# Nanobody design against a YbhB/YbcL family protein

The target is a YbhB/YbcL family Raf kinase inhibitor-like protein from Spirochaetota.

Target sequence: MIVSCPAFAHGVIPDRFGKRSKDKLHGMPTRSFAVRIEQAPVETVSYALLFDDPDAAPFCGFPWVHWTVANLTKPVIEEDGSRNNPDFIQGVNSWYEADGSQVPADYSCFGGPAPPKGTHDYRLRVWALDTTLELQPGFALAQLEHAIEGHILATVQLNARYSA

Starting nanobody, numbered sequentially along the chain: QVQLQESGGGLVQAGGSLRLSCTYSGQTSRIFSLGWFRQAPGKERETVATIVFRSGRTQYADAVKGRFTISRDNAKDTVYLEMNSLKPEDTAVYYCASLDFDEIIGFTLNWGQGTQVTVSS

Co-folded model of the target and the binder:
């Protein structure tokens, strides 16, 4: 299985997807990057993805979840696809923890890189699954992790950096 | 801006207890999380314990689990680190730090000046 993500191609995530973006909601960068999947196992029914920052854990006690996707059935997400009529479901990102607005739907989407200091290594994991998942919009990471167990046909990880 | 002031450090014998205090002031509505960190001579600074202000979620380094407790007193604008069963290996400068968020500025880190904890055998 091959995952193509132009935002990861040069090892640094472009600024339009992170803290220097013009596209923001409550300070959260909202423009999602494009993802294309090729050569998935023939049994593949759906895809899931997790975009996270493990380098946030020393400061907040957990890896920062930037984007979770479940029940993606087409092998492509176009740029800004998180907020433009997705035909997949999305989990709540960790930006929800930073804002007191208490509107989970505003954070059930892509929330871009915004490291407070230094350069962080971001991970994009994509799974090909033999089923769709029984999840609802706004699902937590733990629910995704449990739901994919026993259904994984292939896994690809990409890494890229973003600086404060 | 958030300001942080540590207190409560000192010299204690092994097996003893100390309580560190971190008083926060200024634009405190911006605080996302607050943590205790430590640096022993010749070692890198390490996370000891963290607390997320909104949820109260806490996390501890493996070396201090069951011995140290982080807590917050909103009435006193103070986060505590209760340190029990102290060992010589706990000797370090202890720092309070906050991870703050503002819609315009973004995420920032603020550090206290540090307080020395020395555990004698």

All structures and effects on binding here are computational predictions, not measurements.

## CDR2 and CDR3

The first edit, S55D, makes little difference to predicted binding. In CDR2, the binder's S55 only grazes target E97, so there is little to lose. Aspartate puts a negative charge beside that glutamate, apparently at little cost here. The starting sequence remains the best design so far.

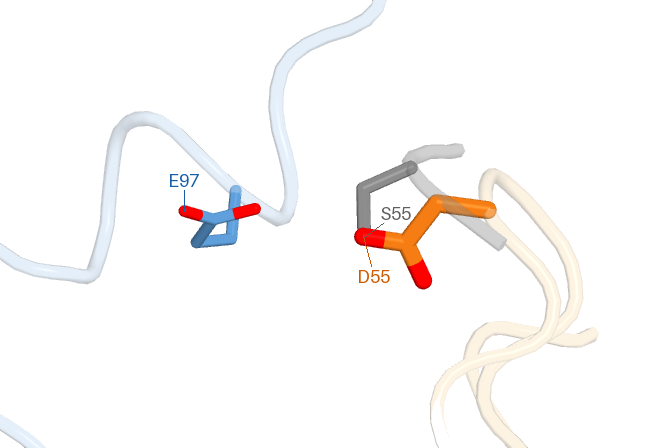
S55D beside target E97, with the old side chain gray, the new one orange and the target blue. Only one of the repeated predictions is pictured each time, with dashes for its possible hydrogen bonds; only those that persist from model to model count as bonds in the text.

The F107M variant is a far weaker predicted binder than the starting design. The binder's F107, in CDR3, rests against target W64, W95 and P116, a largely nonpolar surface. With methionine, no reliable bound structure emerges, so there are no new contacts to explain the loss. Phenylalanine stays.

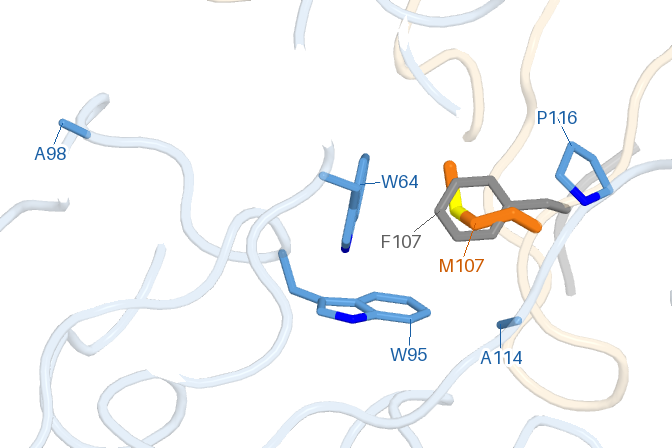
F107M with target W64, W95, A98, A114 and P116.

For the E103R variant, the predicted strength of binding grows. The binder's E103, in CDR3, lies against target H26 but also near the like charge of target D99. Arginine keeps the histidine contact and forms a salt bridge with D99. Turning repulsion into attraction probably explains the gain, and this becomes the best design so far.

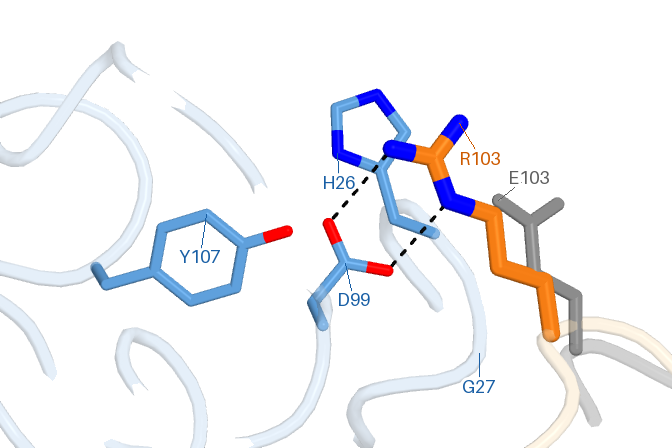
E103R with target H26, G27, D99 and Y107.

Predicted engagement of the target by the R57F/F101M/F107Y variant wanes sharply. Before these edits, binder R57 touches target F62, binder F101 covers target W95, A98 and D99, and binder F107 sits among the target's tryptophans and P116. The variant removes a charge, replaces one ring and adds a hydroxyl to another. It cannot be placed confidently, no single edit can be blamed, and none is kept.

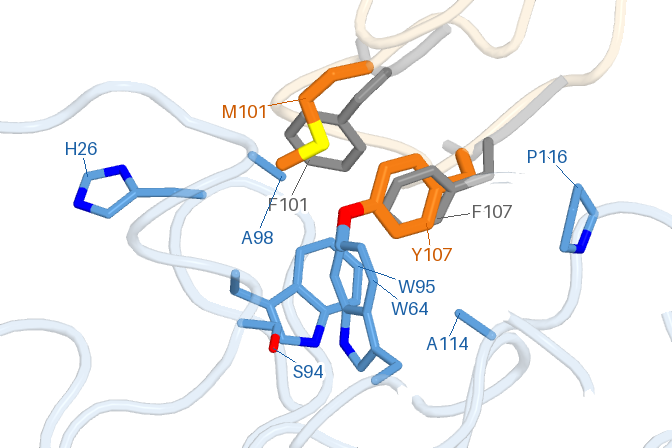
F107Y and F101M with target residues including W64, W95, A98 and P116.

## CDR1 and the end of CDR3

If F32W/S33H/L109R is introduced, binding is expected to weaken greatly. In CDR1, the binder's F32 nestles among target C60, F62, W64, E97 and A98, while its S33 hydrogen-bonds to the backbone of target F59. Binder L109, in CDR3, lies on target F59 and P116. Larger CDR1 side chains or a charge on that nonpolar patch could be responsible, but no dependable structure is available to tell. The variant is dropped.

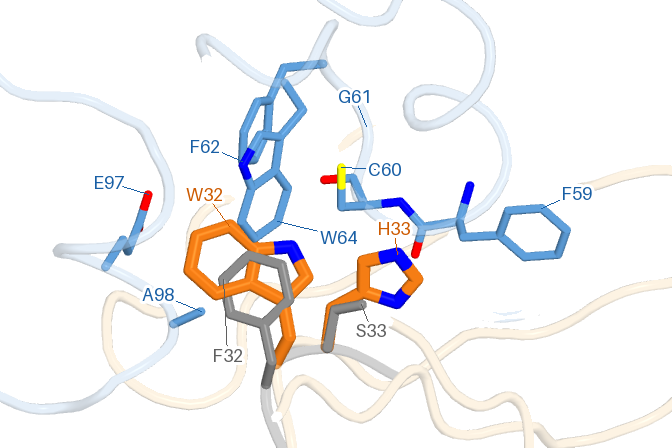
F32W and S33H, laid onto the earlier design's pose, with target residues including F59, F62 and W64.

When you put L109D into the binder, predicted affinity falls. Aspartate still touches target F59, but trades target P116 for K117 without forming a salt bridge. A carboxylate is probably a poor substitute for leucine against these nonpolar rings, and the edit is discarded.

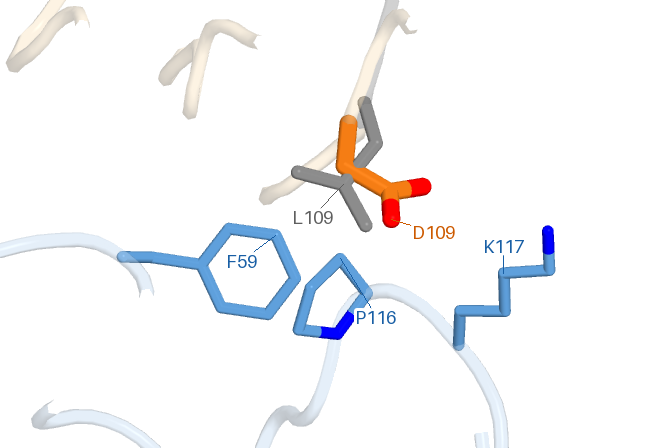
L109D with target F59, P116 and K117.

The F32S edit is a predicted loss for binding. Serine reaches only target A98, giving up the ring's contacts with C60, F62, W64 and E97. Binder T50 and V52 pick up contacts nearby, apparently too little to compensate. F32 stays.

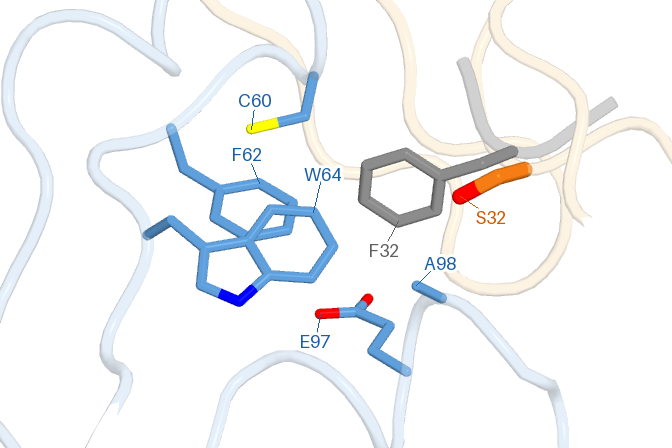
F32S with target C60, F62, W64, E97 and A98.

The L109F variant is a weaker predicted binder than the best design so far. Phenylalanine keeps leucine's contacts with target F59 and P116 and adds K117, so lost contacts do not explain the result. The site may suit a smaller nonpolar side chain. Leucine is retained.

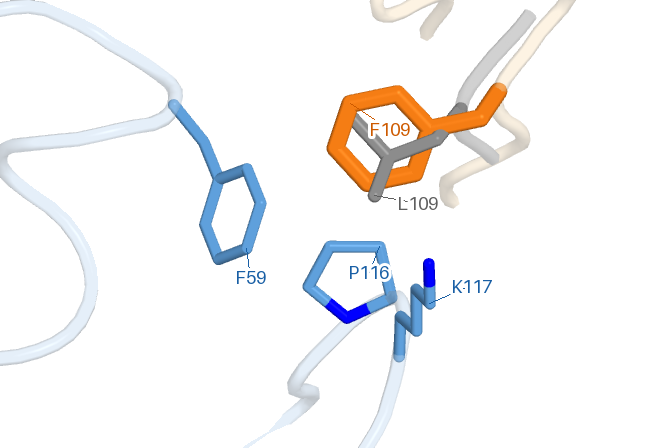
L109F with target F59, P116 and K117.

## Around target E97 and D99

For the F32L/R57K/R103M variant, the predicted strength of binding shrinks markedly. Binder L32 reaches only target W64 and A98, and binder K57 loses arginine's hold on target F62. Binder M103 still touches target H26 but cannot form the salt bridge with D99. Any of these losses could contribute, and the variant is set aside.

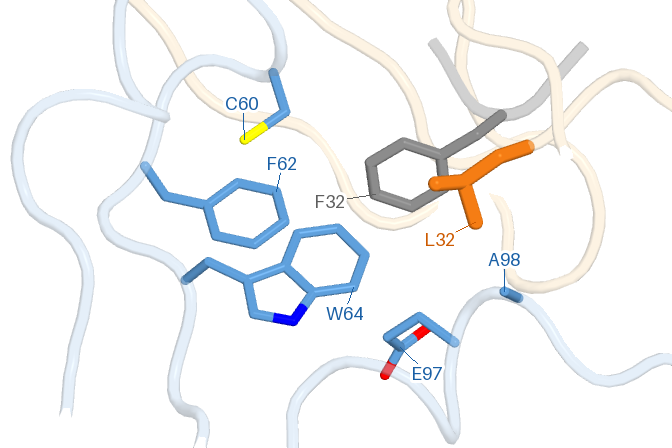
The F32L edit with target C60, F62, W64, E97 and A98.

Modelled engagement by the V52L/R54S/R103G variant drops steeply. In CDR2, binder position 52 shifts its contact from target E97 to F62. Binder S54 hydrogen-bonds to target E97, replacing arginine's bonds to the target backbone at Y96 and S101. Glycine at binder position 103 forfeits the salt bridge. Removing two arginines near an acidic stretch is plausibly costly, though their effects cannot be separated. These edits are dropped.

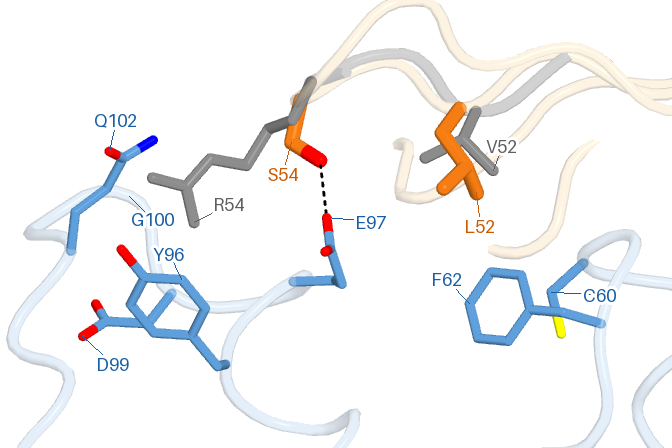
R54S and V52L with target residues including F62, Y96, E97 and D99.

## CDR3 against target P116

If F107M is introduced now, with binder R103 in place, binding is predicted to improve. Methionine keeps the contacts with target W64, W95 and P116 but gives up A98 and A114, while binder T50 gains target F59. A flexible nonpolar chain can suit such a surface, yet the contacts do not explain the reversal.

The two F107M variants differ only by E103R, which suggests that the edit's effect depends on the rest of the loop. This is the new best design so far.

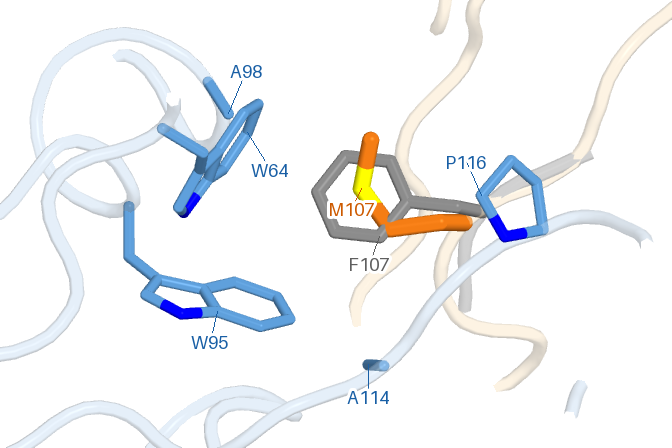
F107M with target W64, W95, A98, A114 and P116.

When you put L34V/T108S/L109V into the binder, predicted affinity rises. Binder position 34 has no stable target contact before or after, and position 108 only brushes target P116. Binder L109 by now touches only target F59, whereas valine touches both F59 and P116. Binder T50 and L99 also gain target C60, though L99 loses P116. The shorter side chains may let the surfaces settle together, but credit belongs to the set. All three edits carry forward.

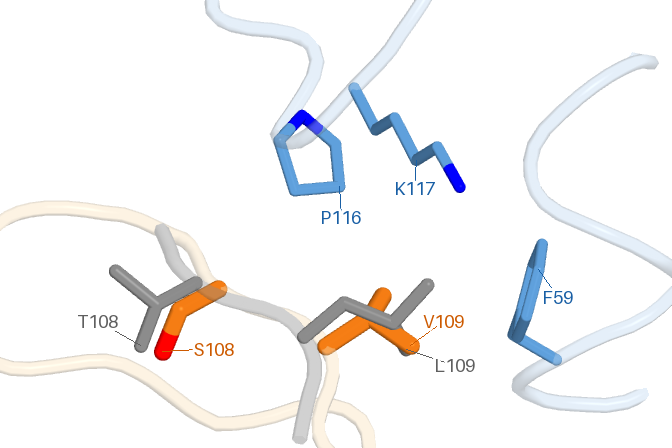
L109V and T108S with target F59, P116 and K117.

## CDR2 and CDR1 beside target E97

In this background, S55D is a predicted loss for binding. The binder's S55 now hydrogen-bonds to target E97, and aspartate replaces that bond with like charges side by side. Having a bond to lose probably explains why a previously neutral edit now carries a cost. Serine stays.

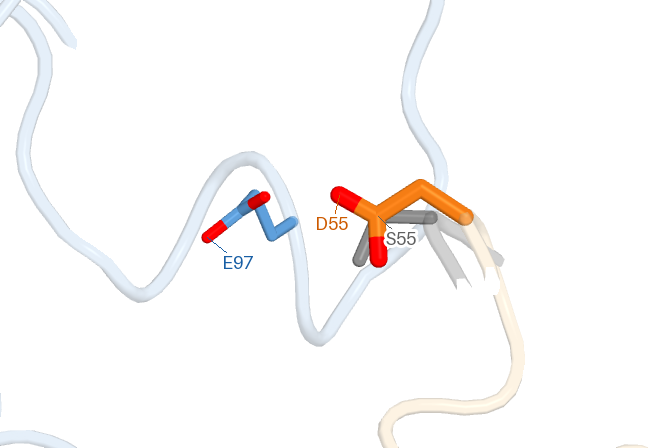
S55D beside target E97.

The F32W/S33V/R57Y variant is a much weaker predicted binder than the best design so far. Tryptophan keeps the target partners of binder F32, but polar interactions suffer. Binder V33 loses the hydrogen bond to the backbone of target F59. Binder Y57 still touches target F62 but lacks the salt bridge that arginine now makes with E97, and binder S55 loses its bond to E97 too. These losses may explain the result, although tryptophan's own effect is unresolved. Nothing is kept.

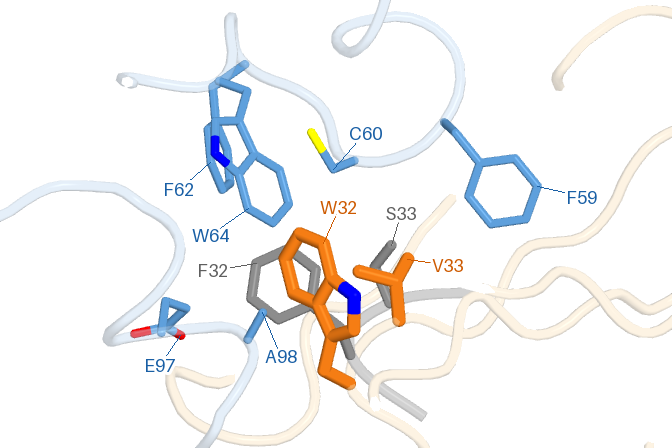
F32W and S33V with target F59, C60, F62, W64, E97 and A98.

For the F32I variant, the predicted strength of binding falls a long way. Isoleucine touches only target A98, and binder T50 and L99 both lose target F59. Being nonpolar seems insufficient here, perhaps because a branched chain cannot span the site as a flat ring does. The edit is rejected.

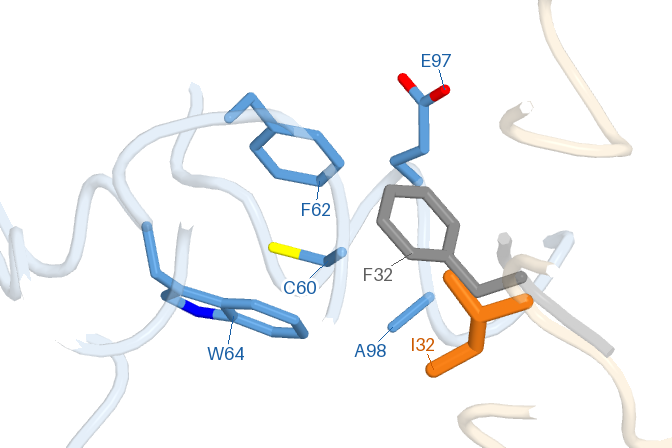
F32I with target C60, F62, W64, E97 and A98.

Predicted engagement by the F32K variant weakens severely, and no trustworthy complex emerges. Lysine might in principle pair with target E97, but it removes the ring that lies against target F62 and W64 and brings a charge to that nonpolar surface. F32 is retained.

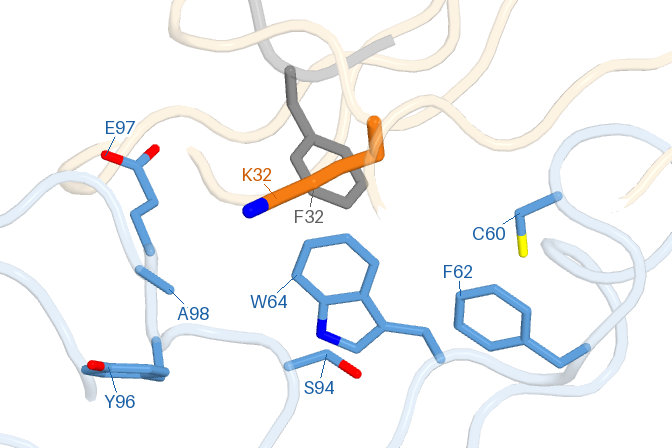
F32K with target residues including C60, F62, W64 and E97.

## What this target wants

The best design overall carries L34V/E103R/F107M/T108S/L109V. It is predicted to bind far better than the start, with a confidently modelled interface.

Final sequence: QVQLQESGGGLVQAGGSLRLSCTYSGQTSRIFSVGWFRQAPGKERETVATIVFRSGRTQYADAVKGRFTISRDNAKDTVYLEMNSLKPEDTAVYYCASLDFDRIIGMSVNWGQGTQVTVSS

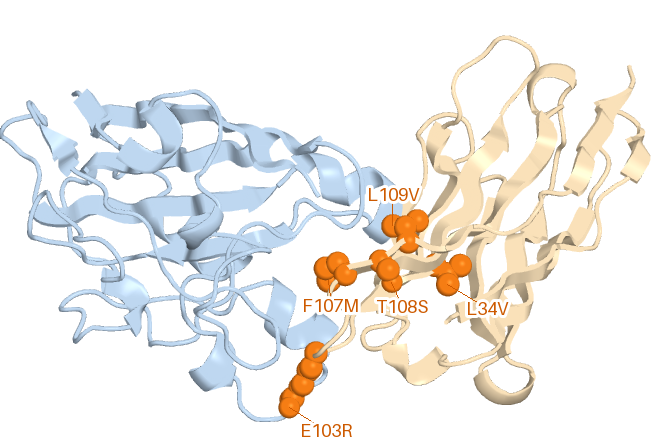
The final complex, with the target pale blue, the binder pale orange and side chains that differ from the start as orange spheres.

The predictions favor nonpolar cover for the target's aromatic residues. Phenylalanine at binder position 32, against target F62 and W64, outperforms every single replacement tried. Binder F101 and M107 cover target W95, with methionine favored only once R103 is present. At binder position 109, a modest aliphatic side chain suits target F59 and P116.

Near the target's acidic residues, the predictions favor positive charges and hydrogen-bond donors. Binder R103 pairs with target D99, while binder R57 and S55 engage target E97. The best design also keeps binder S33 and R54 bonded to the target backbone, although neither was changed alone.

The predictions argue against acidic side chains facing target E97 or D99, against aspartate or phenylalanine at binder position 109, and against giving up the ring at binder position 32.